Nanobody mutations against SH3 domain-binding glutamic acid-rich-like protein 3

The target is SH3 domain-binding glutamic acid-rich-like protein 3: MSGLRVYSTSVTGSREIKSQQSEVTRILDGKRIQYQLVDISQDNALRDEMRTLAGNPKATPPQIVNGDHYCGDYELFVEAVEQNTLQEFLKLA

The starting nanobody, numbered sequentially along its chain: QVQLQESGGGLVQAGGSLRLSCAASGNLASIFYVGWYRQAPGKEREFVAAINGNGFTNYADSVKGRFTISRDNAKNTVYLQMNSLKPEDTAVYYCASSPNGYWGQGTQVTVSS

Nothing here is measured: every structure and every effect on binding is a model's prediction.

Mutant 1. We change phenylalanine 56 to tyrosine in the nanobody's CDR2, where the ring rests on the target's helical Thr52 and loop residues Gly55, Asn56 and Pro57. Computed binding is about the same, so we keep the starting design. Tyrosine still covers the target's Thr52 and Gly55, which suggests that the ring matters and the hydroxyl adds little.

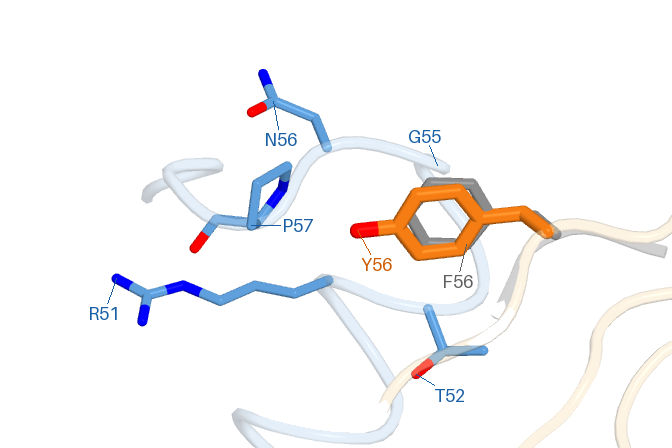
Phenylalanine 56 to tyrosine near target Thr52, Gly55, Asn56 and Pro57, with the old side chain gray, the new one orange and the target blue. The close-ups each come from a single predicted structure, whose polar contacts are dashed; only those that persist from model to model count as bonds in the text.

Mutant 2. Also in CDR2, we mutate asparagine 52 to arginine. The asparagine hydrogen-bonds to the backbone of target Thr52. This mutant ranks worse, and the model cannot place it reliably. A long, charged side chain may fit poorly where a short amide reaches the backbone.

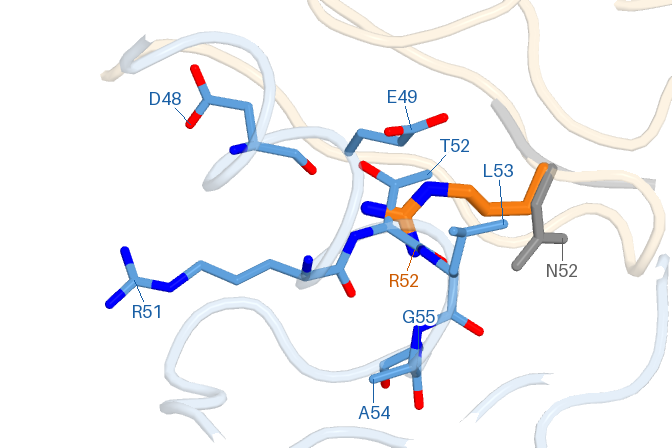
Asparagine 52 to arginine, laid onto the earlier pose, near target Thr52 and Leu53.

Mutant 3. Next comes phenylalanine 56 to histidine, replacing the ring that spans target Thr52 and the Gly55 to Pro57 loop. Predicted affinity decreases, and the docking is uncertain. Histidine is smaller and more polar, so it probably makes a poorer cover for this surface.

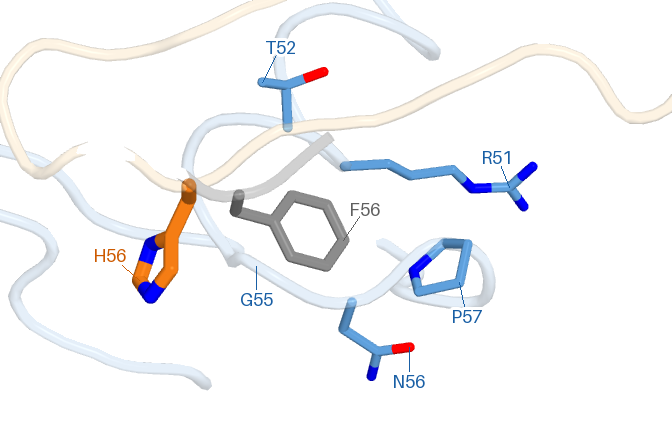
Phenylalanine 56 to histidine beside target Thr52, Gly55, Asn56 and Pro57.

Mutant 4. We try isoleucine 51 to leucine, at a CDR2 position that only grazes target Thr52. The ranking hardly moves, and the starting design stays. Leucine is just as peripheral, so exchanging these similar side chains seems to matter little.

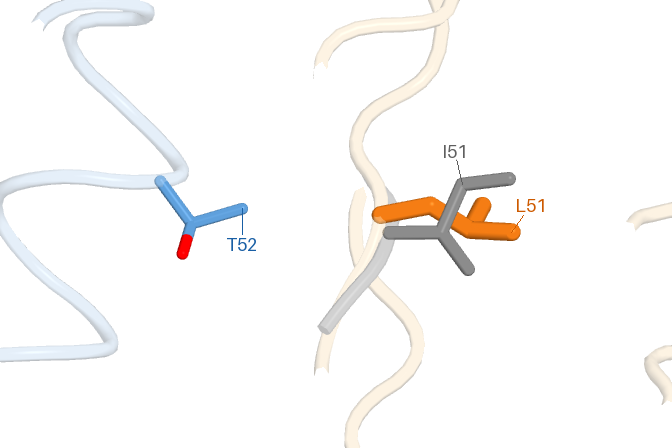
Isoleucine 51 to leucine near target Thr52.

Mutant 5. In CDR3, we change proline 99 to alanine. The proline sits against the target's Ala45, Leu46 and Glu49. The mutation is expected to help, and this becomes the best design so far. The backbone of Ala99 hydrogen-bonds to target Glu49, while the nanobody's Ser98 loses its bond to that residue. Elsewhere, nanobody Tyr33 gains contact with target Leu53, Phe47 with target Ala45, and Asn58 with the backbone of target Asp48. Removing proline frees a backbone NH and loosens the loop, which may let the interface settle.

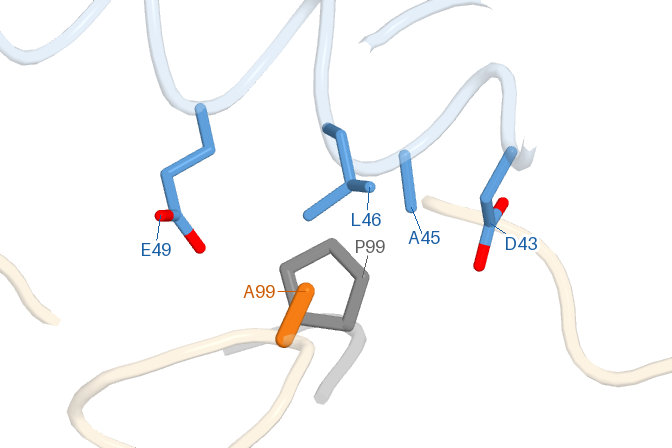
Proline 99 to alanine beside target Ala45, Leu46 and Glu49.

Mutant 6. With Ala99 in place, we mutate asparagine 58 to isoleucine. This CDR2 amide hydrogen-bonds to target Thr52 and to both the backbone and side chain of target Asp48. Computed binding goes down. Isoleucine leans on the target's Arg51 and Thr52, but that packing apparently cannot repay the lost hydrogen bonds.

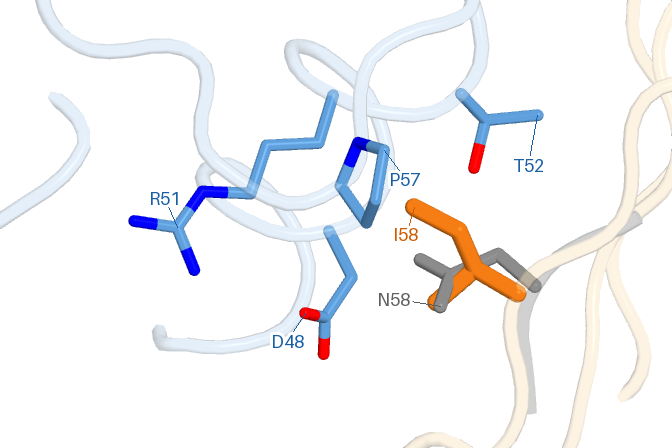
Asparagine 58 to isoleucine among target Asp48, Arg51, Thr52 and Pro57.

Mutant 7. Now we take phenylalanine 56 to proline, removing the aromatic group that lies across target Thr52 and the adjoining loop. The calculation strongly disfavors this mutant and finds no dependable binding position. Proline lacks the reach of phenylalanine and may also distort CDR2.

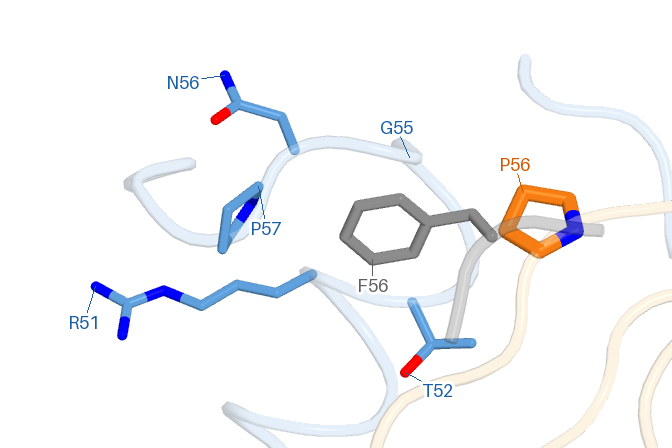
Phenylalanine 56 to proline near target Thr52, Gly55, Asn56 and Pro57.

Mutant 8. Back in CDR3, we change asparagine 100 to leucine. The asparagine makes only glancing contact with target Leu46. Predicted affinity increases sharply, and we carry the leucine forward. It nestles against the target's loop at Gly67 and Asp68, and the backbones of nanobody Phe32 and Tyr33 now hydrogen-bond to that Asp68. The bond to target Glu49 passes from Ala99 back to Ser98. A nonpolar side chain seems to anchor CDR3 on this loop and help CDR1 engage it too.

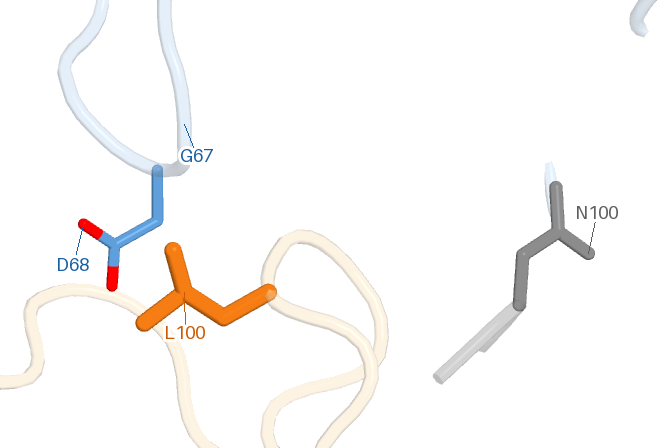
Asparagine 100 to leucine at target Gly67 and Asp68, with the old binder laid onto the new pose.

Mutant 9. Here we make two CDR1 mutations, isoleucine 31 to leucine and phenylalanine 32 to asparagine. Ile31 just brushes target Asp68, while Phe32 lies against target Leu53 and Asp68 and bonds to the latter through its backbone. The pair ranks better, and both join the best design so far. Leu31 stays marginal, but Asn32 keeps the backbone bond and adds side-chain hydrogen bonds to target Asp68 and His69. Nanobody Ala99 gains a backbone bond to target Arg5 and Asn52 packs against target Thr52, while Tyr33 loses its bond to target Asp68. An amide plausibly suits this polar patch, though we cannot separate the two mutations.

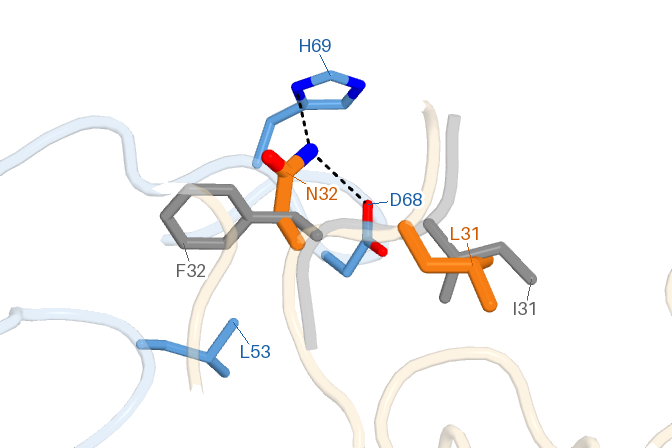
Isoleucine 31 to leucine and phenylalanine 32 to asparagine near target Leu53, Asp68 and His69.

Mutant 10. We combine asparagine 52 to arginine with alanine 99 to valine. Asn52 packs on target Thr52 and bonds to its backbone; Ala99 bonds to target Arg5 and touches target Asp68. Computed binding falls steeply. Arginine bonds to the backbone of target Leu53 instead, and valine contacts target Arg5, Glu49 and Asp68 without alanine's hydrogen bond. Both sites may prefer small residues. Arginine is already unfavorable alone in mutant 2, but valine's share is unknown.

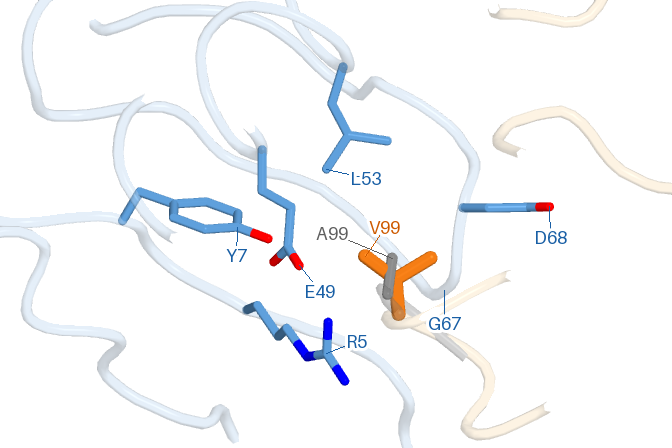
Alanine 99 to valine among target Arg5, Glu49, Gly67 and Asp68.

Mutant 11. We mutate serine 98 to lysine in CDR3, where the serine hydrogen-bonds to target Glu49. This is expected to hurt considerably. Lysine does form a salt bridge with the glutamate. However, nanobody Asn32 trades its bonds to the side chains of target Asp68 and His69 for one to the Asp68 backbone, and Asn58 loses its bond to the side chain of target Asp48. Accommodating the long lysine probably unsettles the surrounding network.

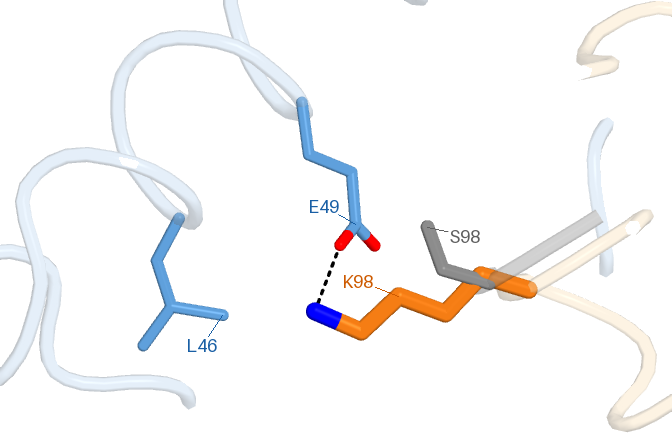
Serine 98 to lysine beside target Leu46 and Glu49.

Mutant 12. Next we pair tyrosine 33 to leucine with phenylalanine 56 to aspartate. Tyr33, in CDR1, lies along the target helix at Glu49, Thr52 and Leu53, and Phe56 covers target Thr52 and the following loop. The mutant ranks far worse. Leucine keeps those helix contacts and adds a backbone bond to target Asp68, but aspartate reaches only target Gly55. Nanobody Asn32 again loses its bonds to the target's Asp68 and His69 side chains. Lost aromatic packing is a likely cause, though neither mutation is tested alone.

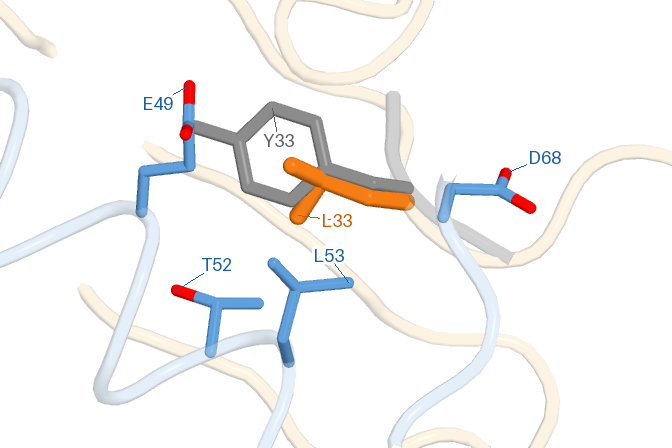
Tyrosine 33 to leucine beside target Glu49, Thr52, Leu53 and Asp68.

Mutant 13. We change phenylalanine 56 to alanine on its own, taking the ring off target Thr52, Gly55, Asn56 and Pro57. Predicted affinity decreases greatly. Alanine scarcely reaches the target's Thr52 and Gly55, and this is our clearest sign that the ring itself supports the interface.

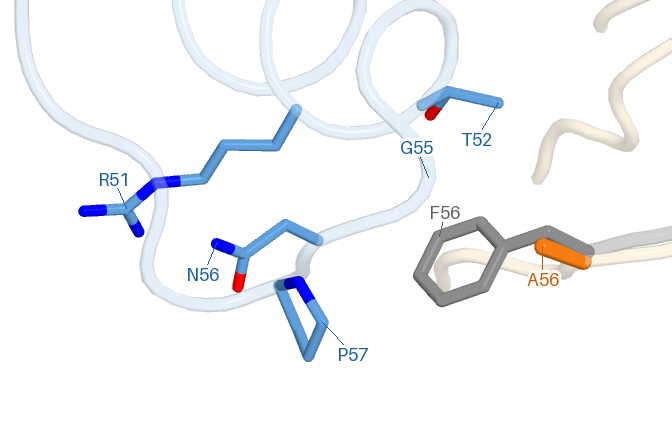
Phenylalanine 56 to alanine near target Thr52, Gly55, Asn56 and Pro57.

Mutant 14. We turn leucine 100 to glutamate, at the point where CDR3 rests on target Gly67 and Asp68. Computed binding goes down a long way. Glutamate finds no lasting contact, and hydrogen bonds disappear between nanobody Asn32 and target Asp68, Ser98 and target Glu49, and Ala99 and target Arg5. Its negative charge is probably repelled by the target's aspartate, on top of the loss of nonpolar packing.

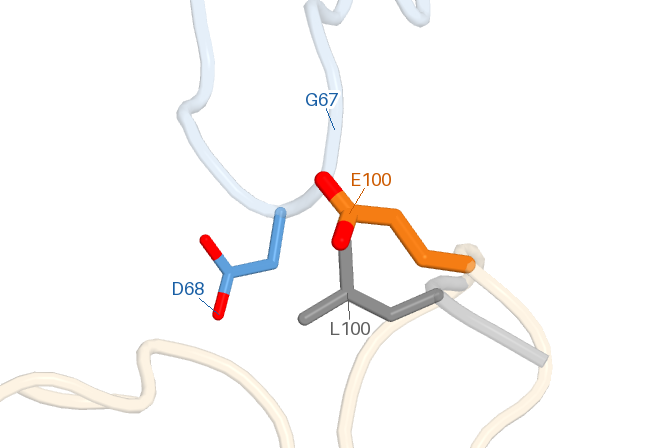
Leucine 100 to glutamate near target Gly67 and Asp68.

Mutant 15. We put asparagine 52 to tyrosine together with alanine 99 to aspartate. The original residues hydrogen-bond to the backbone of target Thr52 and to target Arg5, respectively, and Ala99 also touches target Asp68. The pair is heavily disfavored by the calculation. With no trustworthy pose, we can only speculate that tyrosine is too bulky or that aspartate is unwelcome near the target's acidic residues.

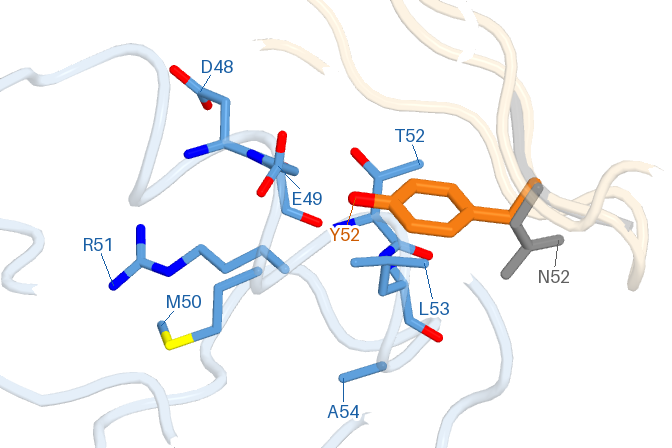
Asparagine 52 to tyrosine, laid onto the earlier pose, near target Glu49, Thr52 and Leu53.

Mutant 16. We revisit phenylalanine 56 to tyrosine, now in the best design so far, where the ring still spans target Thr52 through Pro57. Predicted affinity is essentially unchanged, so phenylalanine stays. Tyrosine contacts the target's Thr52, Gly55 and Pro57, again suggesting that either large ring will serve.

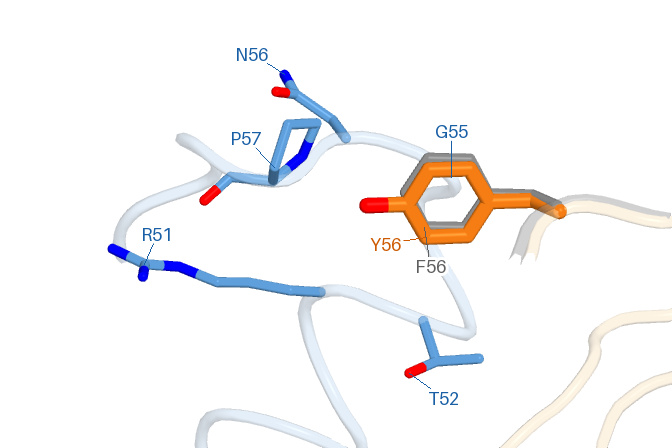
Phenylalanine 56 to tyrosine against target Thr52, Gly55 and Pro57.

Mutant 17. In CDR1, we change serine 30 to glutamine and tyrosine 33 to serine. Ser30 only skims target Asp68, whereas Tyr33 presses on target Glu49, Thr52 and Leu53. This mutant ranks much worse. Gln30 remains at the margin, and Ser33 retains only target Leu53. The missing ring is the likelier cause, although the two mutations are not separated.

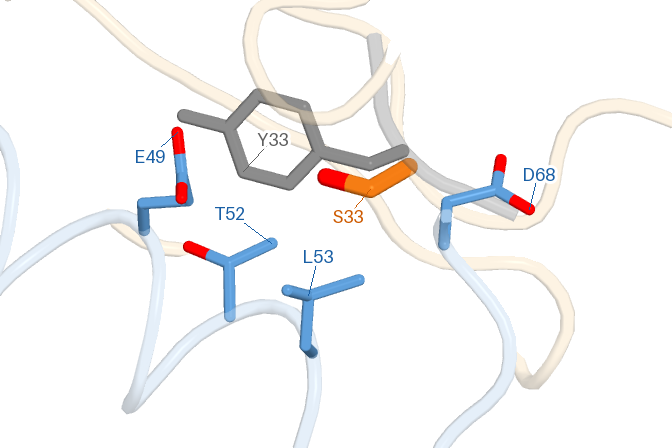
Tyrosine 33 to serine near target Glu49, Thr52, Leu53 and Asp68.

The best design overall is mutant 9, which carries Leu31, Asn32, Ala99 and Leu100. It ranks far better than the starting nanobody, and its interface is predicted with confidence.

Its sequence is: QVQLQESGGGLVQAGGSLRLSCAASGNLASLNYVGWYRQAPGKEREFVAAINGNGFTNYADSVKGRFTISRDNAKNTVYLQMNSLKPEDTAVYYCASSALGYWGQGTQVTVSS

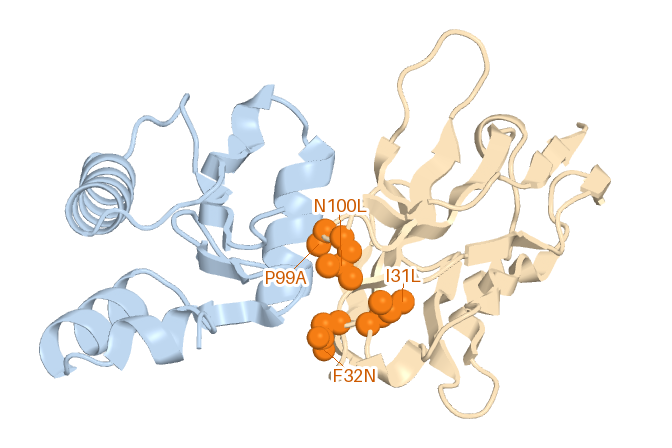
The final complex, with the target pale blue, the nanobody pale orange and the side chains that differ from the start as orange spheres.

So what does this target want? Along its helix from Ala45 to Leu53 and the loop beyond, the predictions favor broad packing with short hydrogen-bonding side chains alongside. Nanobody position 56 needs a large ring, phenylalanine or tyrosine. Tyr33 also looks worth keeping, and framework Phe47 and CDR2 Ala50 complete the packing. Asn52 and Asn58 hold the target's Thr52 and Asp48, and Ser98 holds its Glu49.

At the target's Gly67 to His69 stretch, the predictions favor nonpolar leucine at nanobody position 100, with alanine at 99 bonding through its backbone to target Arg5. Asparagine at 32 fits here too, though it is tested only together with Leu31.

The predictions argue against a small or strongly polar residue at nanobody position 56, isoleucine at 58, and a negative charge at 100. They also disfavor long, positive side chains at 52 and 98, even where one makes a salt bridge to this acidic surface.